# Substitutions in a nanobody against a nuclear transport factor 2 family protein

An arginine, with its long hydrocarbon stalk and charged tip, stands on a helix of the target, at a site that mixes oily and charged side chains. The target is a nuclear transport factor 2 family protein from Pseudomonadota, possibly a single domain of it, and the binder is a nanobody.

Target sequence: MMKQASLQDWFEINGLFIRYATMLDHCDVEGVVGCFSASAFIESPVLGRFEGHAGIRDFAERTERVTRERKAQFRHVVSNVTAEVDGDKAKARCYLLDFYTCDGETELLSPGEYVCDLTRVGGQWLFDSRIVIMDKSFDVHM

Starting nanobody: QVQLVESGGGLVQVGGSLRLSCVVSGSYDPGATMGWYRQAPGKRREMVADITSRGKANYAGSVKGRFTISRDNAKKTSYLQMNNVKPEDTGVYYCRLSFILEYWGQGTQVTVSS

The two are predicted to dock like this:
């Protein structure tokens, strides 16, 4: 049964989000891959789905290429982490503000959330899935 | 699924004008650059022009001053206004949408005749 994360589990899960965002922004491709279980995936409404370590590496390499070729900088700011845990499984989410600076101009690209399933492997929390909910792609007229 | 559809190609007289359009369907990253490339028979595909999401345009030297790229983000459309066309502008023109992922249209033929 999923229950609110203990203080220790929350601290470690929050650390996972921070590590992921930092590795991605600093173009540490293998650091990004290392945040994920072998069978994990990432998904967003505009990028689709990247499966396994190979797919996640492809995503991270594409992000690095944009950074390098455009002389740009991403900042994935994560906050408002919540988590529920059952043994070695967890469900977590956070707010995401994805800033992109290029040619002296900064733009907020992907305001939204990460919605994630996590697994603990060898005493470490890893992503099994990381799905992006994007506010900008969201149709708010109702 | 993102799809790009070019239109506006055809025959144009040397020194004439033609306007190409590219409509993007589907959801794409707001940071994406829209561009136009062209390919003549037996040559590599070459950049003609591109324009950032914030409206900064770049041009190949061979078209600078003659072609103008623009985009309408609300219509998810880029435009290539081709003025004072020359025989060397003949080719298939492809639109491109590029950020983390990149997408290409199927191409539209432009033929400059005297």
């Amino acid at each position: 049964m999923m229950k609110q994360a203990s203080l220790q589990d929350w601290f470690e899960i929050n650390g996972l989000f921070i590590r992921y965002a930092t590795m991605l922004d600093h173009c540490d491709v293998e650091g990004v891959v290392g945040c994920f279980s072998a069978s994990a995936f990432i998904e967003s409404p505009v990028l689709g789905r990247f499966e396994g370590h190979a797919g996640i590496r492809d995503f991270a390499e594409r992000t690095e290429r944009v950074t390098r070729e455009r002389k740009a900088q991403f900042r994935h700011v994560v906050s408002n982490v919540t988590a529920e845990v059952d043994g070695d499984k967890a469900k977590a989410r956070c707010y995401l503000l994805d800033f992109y600076t290029c040619d002296g101009e900064t733009e907020l690209l992907s305001p939204g959330e990460y919605v994630c399933d996590l697994t603990r492997v060898g005493g470490q929390w890893l992503f099994d899935s990381r799905i992006v909910i994007m506010d900008k792609s969201f149709d708010v007229h109702m | 699924q993102v799809q790009l559809v070019e239109s506006g190609g055809g025959l144009v007289q040397v020194g004439g004008s033609l306007r190409l359009s590219c409509v993007v369907s589907g959801s794409y990253d707001p940071g994406a650059t829209m561009g136009w490339y062209r390919q003549a028979p037996g040559k590599r595909r070459e950049m003609v022009a591109d324009i950032t999401s914030r409206g900064k345009a770049n041009y190949a030297g061979s078209v600078k001053g003659r072609f103008t790229i623009s985009r309408d983000n609300a219509k998810k459309t880029s435009y290539l206004q081709m003025n004072n066309v020359k025989p060397e502008d003949t080719g298939v023109y492809y639109c491109r949408l590029s950020f983390i992922l990149e997408y290409w249209g199927q191409g539209t033929q432009v033929t400059v005749s005297s």

All structures and outcomes here are computed by comparing predicted interfaces, and none is measured. Numbering is sequential along each chain, with no antibody scheme applied. Each round alters the reference, the best design so far, in its binding loops (CDR1, CDR2 and CDR3).

## Round 1: glycine 31 to tyrosine

Problem. What happens when CDR1 takes glycine 31 to tyrosine?

Solution. The variant ranks worse. Gly31 makes a backbone hydrogen bond to target Arg70, whereas the tyrosine variant cannot be placed reliably. The large ring may not fit here.

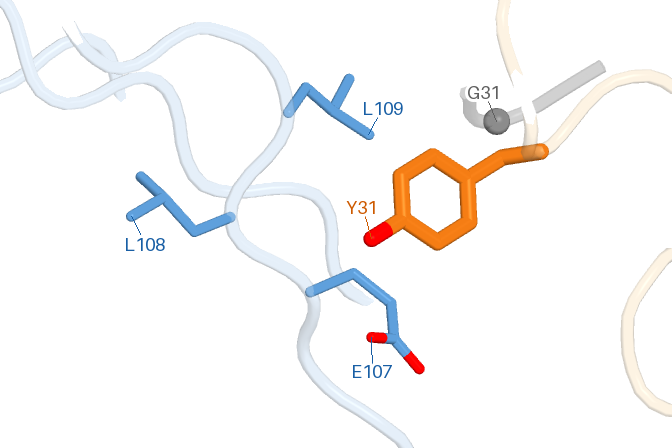
Glycine 31 to tyrosine near target Glu107, Leu108 and Leu109, with the old side chain gray, the new one orange and target residues blue. The close-ups each come from a single predicted structure, whose polar contacts are dashed; the text follows the consensus of the predictions, so the two can differ.

## Round 2: aspartate 29 to leucine, leucine 101 to asparagine

Problem. How does aspartate 29 to leucine in CDR1 fare alongside leucine 101 to asparagine in CDR3?

Solution. The pair ranks better and becomes the reference. Asp29 only grazes target Val46 and Leu109, while Leu29 rests against Val46 and Leu47, a natural match of oily surfaces. Leu101 lies against target Leu47 and Arg62. Asn101 keeps the Leu47 contact and adds hydrogen bonds to that residue's backbone and to Arg62, though binder Ile100 loses its backbone bond to Arg62. Either substitution could account for the gain.

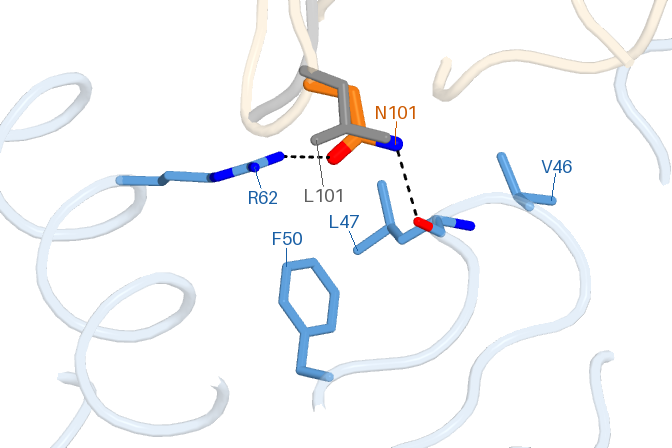
Leucine 101 to asparagine, with target Val46, Leu47, Phe50 and Arg62.

## Round 3: glycine 31 to proline

Problem. What does glycine 31 to proline do in CDR1?

Solution. It ranks worse. Pro31 keeps the backbone bond to target Arg70 and adds contact with Tyr100 and Leu109, but the nanobody shifts. Binder Ser27 and Tyr28 find new partners, while Leu29 leaves target Val46 and Leu47, and Pro30 leaves Leu109. These losses plausibly outweigh the gains.

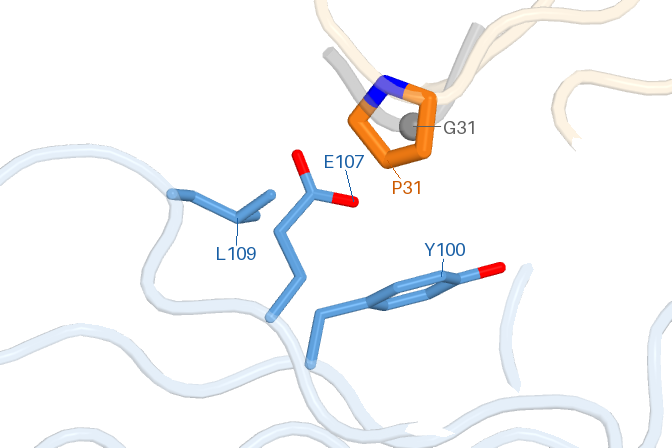
Glycine 31 to proline, with target Tyr100, Glu107 and Leu109.

## Round 4: proline 30 to glycine, phenylalanine 99 to tyrosine

Problem. Where do proline 30 to glycine in CDR1 and phenylalanine 99 to tyrosine in CDR3 leave the design?

Solution. It ranks far worse, with no dependable placement. In the reference, Pro30 touches target Glu107 and Leu109, and Phe99 nestles among Val66, Arg70, Phe74, Tyr100 and Leu109. Glycine could loosen the loop, and tyrosine brings a hydroxyl to largely nonpolar surroundings, but this round cannot separate their effects.

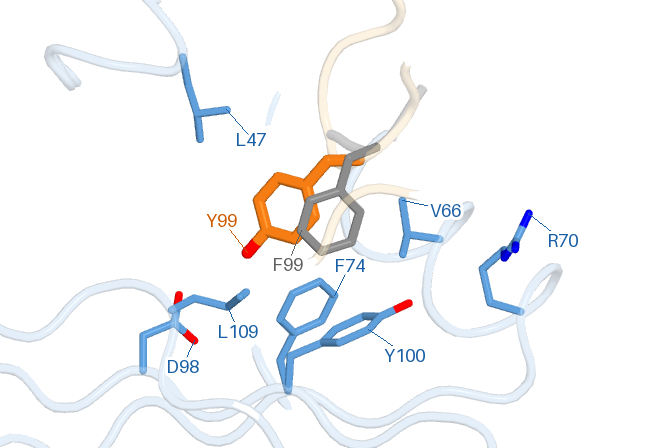
Phenylalanine 99 to tyrosine, with target Leu47, Val66, Arg70, Phe74, Asp98, Tyr100 and Leu109.

## Round 5: arginine 54 to tyrosine, phenylalanine 99 to tyrosine

Problem. What if arginine 54 to tyrosine in CDR2 accompanies phenylalanine 99 to tyrosine?

Solution. This pair also ranks far worse, and its position on the target is uncertain. Arg54 forms salt bridges with target Glu105 and Glu107, which a neutral tyrosine cannot replace. With the Phe99 ring altered too, either substitution could be responsible.

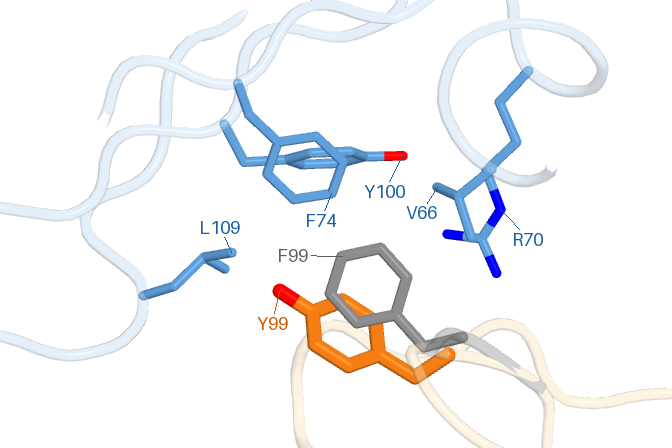
Phenylalanine 99 to tyrosine, laid onto the earlier design's pose, with target Val66, Arg70, Phe74, Tyr100 and Leu109.

## Round 6: serine 98 to aspartate

Problem. How does CDR3 respond to serine 98 to aspartate?

Solution. The design ranks worse. Asp98 retains the serine's backbone bond to target Arg70 and gains a salt bridge with Arg65. However, binder Arg96 now lies close to that same Arg65, and repulsion between them may cancel the benefit.

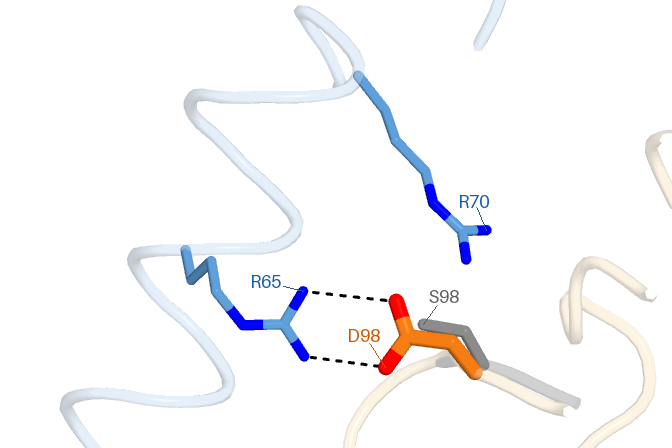
Serine 98 to aspartate, with target Arg65 and Arg70.

## Round 7: asparagine 101 to aspartate

Problem. What follows from asparagine 101 to aspartate in CDR3?

Solution. A far worse ranking follows, with no trustworthy structure of the complex. Asn101 hydrogen-bonds to target Arg62 and the Leu47 backbone. Aspartate has nearly the same shape, but its side chain cannot donate a hydrogen bond, and its charge may sit poorly against Leu47.

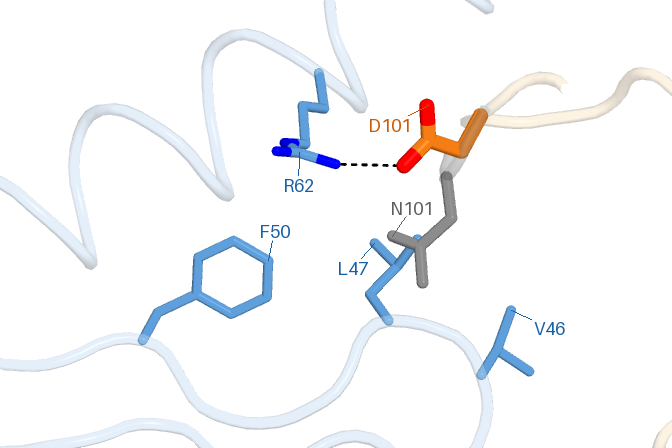
Asparagine 101 to aspartate, with target Val46, Leu47, Phe50 and Arg62.

## Round 8: threonine 33 to tyrosine

Problem. What is the effect of threonine 33 to tyrosine in CDR1?

Solution. The variant ranks better and takes over as the reference. Thr33 hydrogen-bonds to target Arg70, whereas Tyr33 lies against it. An aromatic face suits arginine's stalk and flat charged tip, which may explain a gain that comes despite binder Arg54 losing its salt bridge to target Glu107.

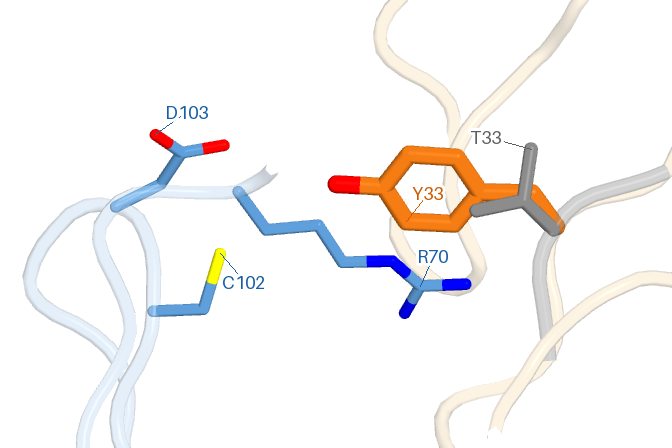
Threonine 33 to tyrosine, with target Arg70, Cys102 and Asp103.

## Round 9: glutamate 102 to isoleucine

Problem. How does glutamate 102 to isoleucine in CDR3 compare with the reference?

Solution. It ranks far worse. Glu102 forms a salt bridge with target Arg65, which Ile102 hardly reaches. Binder Ile100 gains a backbone bond to Arg65, apparently too little to replace the charge pair.

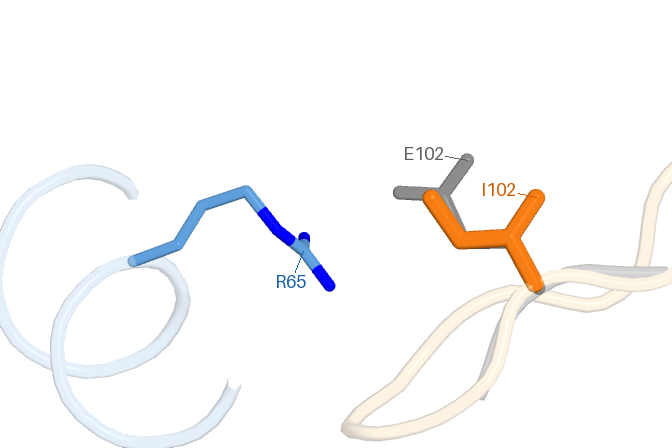
Glutamate 102 to isoleucine, with target Arg65.

## Round 10: glycine 31 to proline

Problem. With Tyr33 now in CDR1, how does glycine 31 to proline fare?

Solution. This time it ranks better and is carried forward. Pro31 again preserves the backbone bond to target Arg70 and adds contact with Tyr100 and Leu109. Binder Pro30 still gives up Leu109, but Leu29 keeps its partners and gains target Phe138. Tyr33 is the only sequence difference from round 3, so it may steady the loop enough for proline's contacts to pay off.

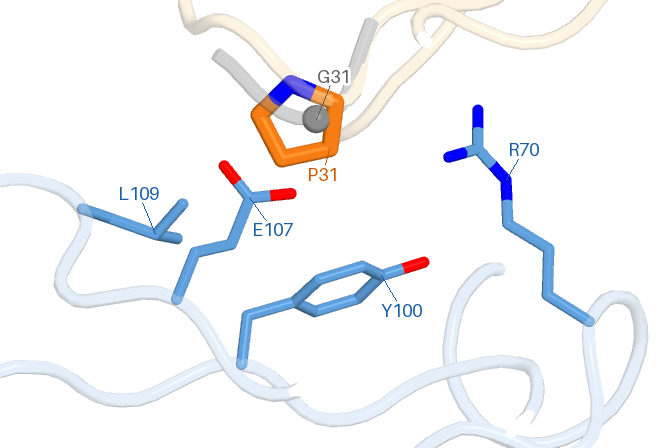
Glycine 31 to proline, with target Arg70, Tyr100, Glu107 and Leu109.

## Round 11: phenylalanine 99 to tyrosine

Problem. What does phenylalanine 99 to tyrosine do on its own?

Solution. Alone, it ranks far worse. Tyr99 keeps a backbone bond to target Arg65 and contact with Val66 and Phe74, but loses Arg70, Tyr100 and Leu109. Binder Ile100 also leaves target Phe74, while binder Lys76 picks up Val140. The pocket seems to have no place for a hydroxyl, which would fit rounds 4 and 5 too.

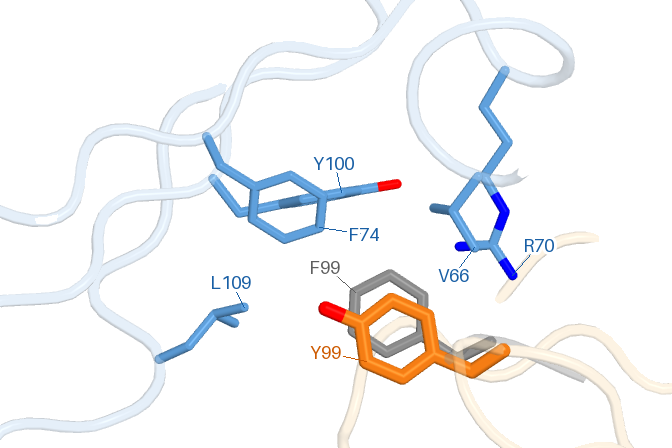
Phenylalanine 99 to tyrosine, with target Val66, Arg70, Phe74, Tyr100 and Leu109.

## Round 12: serine 27 to threonine, proline 31 to isoleucine

Problem. How do serine 27 to threonine and proline 31 to isoleucine fare together in CDR1?

Solution. Together they rank worse. Ser27 rests on target Phe138, whereas Thr27 merely brushes Val46. Ile31 keeps the Arg70 bond and Leu109 contact but misses target Tyr100. Binder Leu29 and Ile100 lose target Leu47 and Phe74 respectively, although binder Lys56 gains a salt bridge to Asp103. The branched side chains may unsettle the loop, but neither can be singled out.

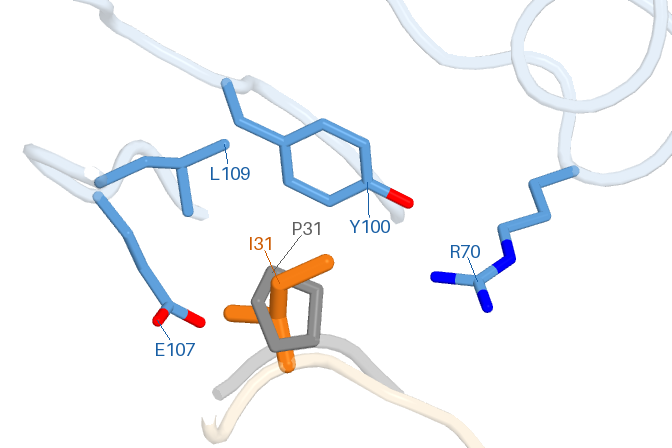
Proline 31 to isoleucine, with target Arg70, Tyr100, Glu107 and Leu109.

## Round 13: serine 98 to glycine

Problem. What comes of serine 98 to glycine in CDR3?

Solution. The ranking is worse. Gly98 makes no lasting contact, so the serine's backbone bond to target Arg70 disappears. Binder Pro31 loses its bond to Arg70 and Phe99 its contact with it, while Lys56 gains a salt bridge to target Asp103. Added flexibility may loosen the whole arrangement around Arg70.

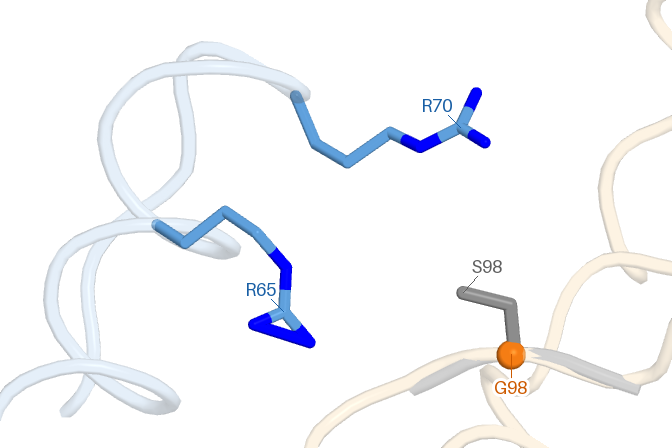
Serine 98 to glycine, with target Arg65 and Arg70.

## Round 14: glutamate 102 to isoleucine

Problem. Now that the reference carries Pro31, what does glutamate 102 to isoleucine do?

Solution. It ranks about the same and is not kept. Glu102 now only skims target Arg65, and Ile102 leans against it. Unlike in round 9, there is no salt bridge to lose, which probably explains the difference.

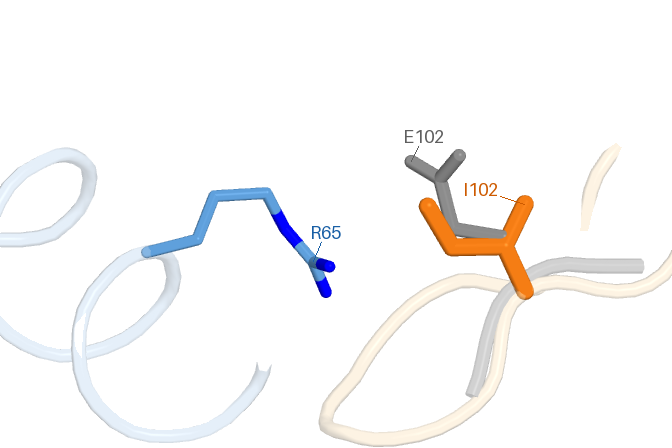
Glutamate 102 to isoleucine, with target Arg65.

## Round 15: glycine 26 to leucine, asparagine 101 to histidine

Problem. What results from glycine 26 to leucine in CDR1 with asparagine 101 to histidine in CDR3?

Solution. The result ranks far worse and has no reliable placement. Gly26 scarcely meets target Asp139, while Asn101 bonds to Arg62 and the Leu47 backbone. Leucine might strain CDR1, or histidine might fail to reproduce those bonds, and the cause remains unresolved.

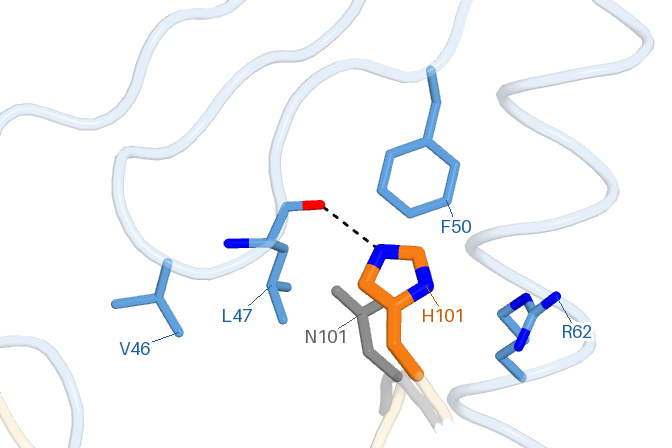
Asparagine 101 to histidine, with target Val46, Leu47, Phe50 and Arg62.

## Round 16: asparagine 101 to tryptophan

Problem. How does the design respond to asparagine 101 to tryptophan?

Solution. It ranks far worse, and the prediction leaves its position in doubt. Tryptophan is probably too bulky for the spot between target Leu47 and Arg62, where asparagine makes its hydrogen bonds and the original leucine also fits.

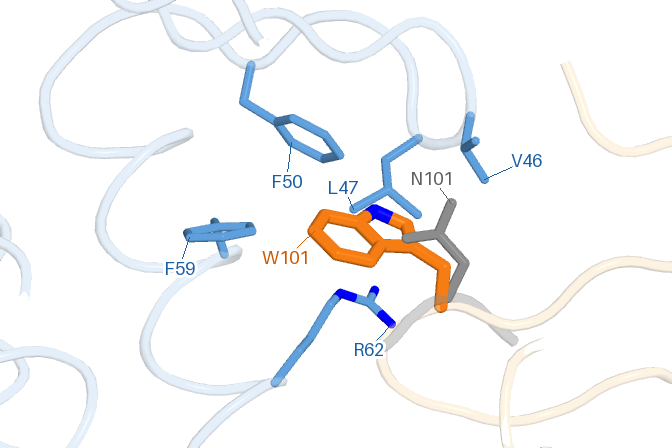
Asparagine 101 to tryptophan, with target Val46, Leu47, Phe50, Phe59 and Arg62.

## Round 17: arginine 54 to histidine

Problem. What does arginine 54 to histidine do in CDR2?

Solution. The variant ranks far worse. Arg54 lies along target Glu105, while the shorter, mostly neutral His54 touches Asp103 instead. Binder Leu29 loses target Leu47 and Phe138, and Pro30 loses Phe138 too. Arginine's reach and charge may help position the whole nanobody.

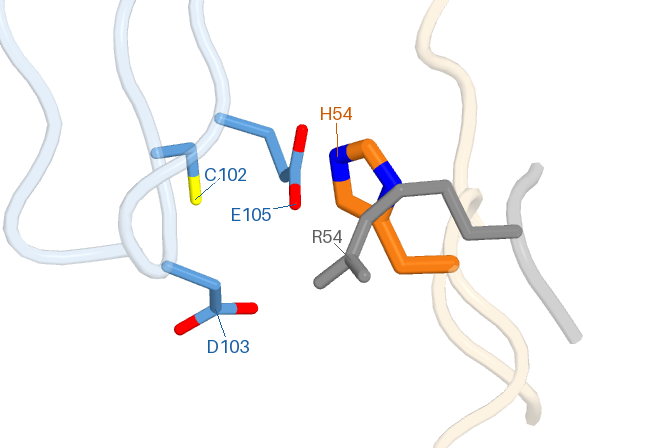
Arginine 54 to histidine, with target Cys102, Asp103 and Glu105.

## The final design

The best design comes from round 10. It combines aspartate 29 to leucine, glycine 31 to proline, threonine 33 to tyrosine and leucine 101 to asparagine. It ranks far better than the start, and its interface is predicted with confidence.

Final nanobody: QVQLVESGGGLVQVGGSLRLSCVVSGSYLPPAYMGWYRQAPGKRREMVADITSRGKANYAGSVKGRFTISRDNAKKTSYLQMNNVKPEDTGVYYCRLSFINEYWGQGTQVTVSS

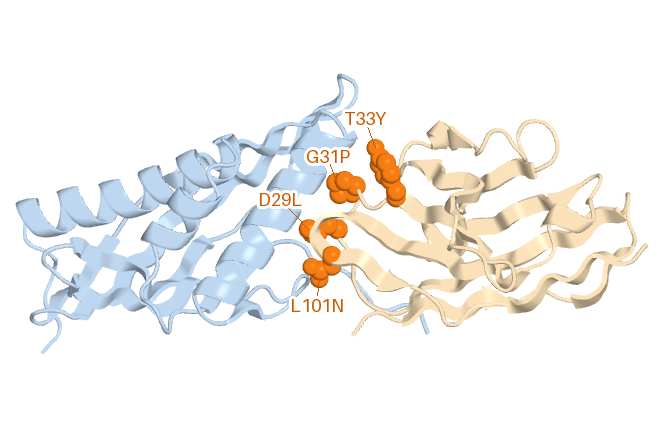
The whole final complex, target pale blue and binder pale orange, with side chains that differ from the start as orange spheres.

## What the target wants from a binder

The predictions favor a binder that surrounds target Arg70, with backbone hydrogen bonds from Pro31 and Ser98 and aromatic rings from Tyr33 and Phe99. Proline at 31 helps only once Tyr33 is present.

They also favor nonpolar side chains on the oily surfaces. Binder Phe99 sits among target Val66, Phe74, Tyr100 and Leu109. Binder Ile100, never varied, meets Leu47, Phe59, Arg62, Thr63, Val66 and Phe74, and binder Leu29 covers Val46, Leu47 and Phe138. Polar partners complete the interface: a compact neutral amide at 101 for target Arg62 and the Leu47 backbone, and a long positive side chain at 54 beside target Glu105. Leu29 and Asn101 are supported as a pair.

The predictions argue against tyrosine at binder positions 31 and 99, aspartate or glycine at 98, aspartate or tryptophan at 101, and histidine at 54. They also argue against removing Glu102 while it forms a salt bridge with target Arg65.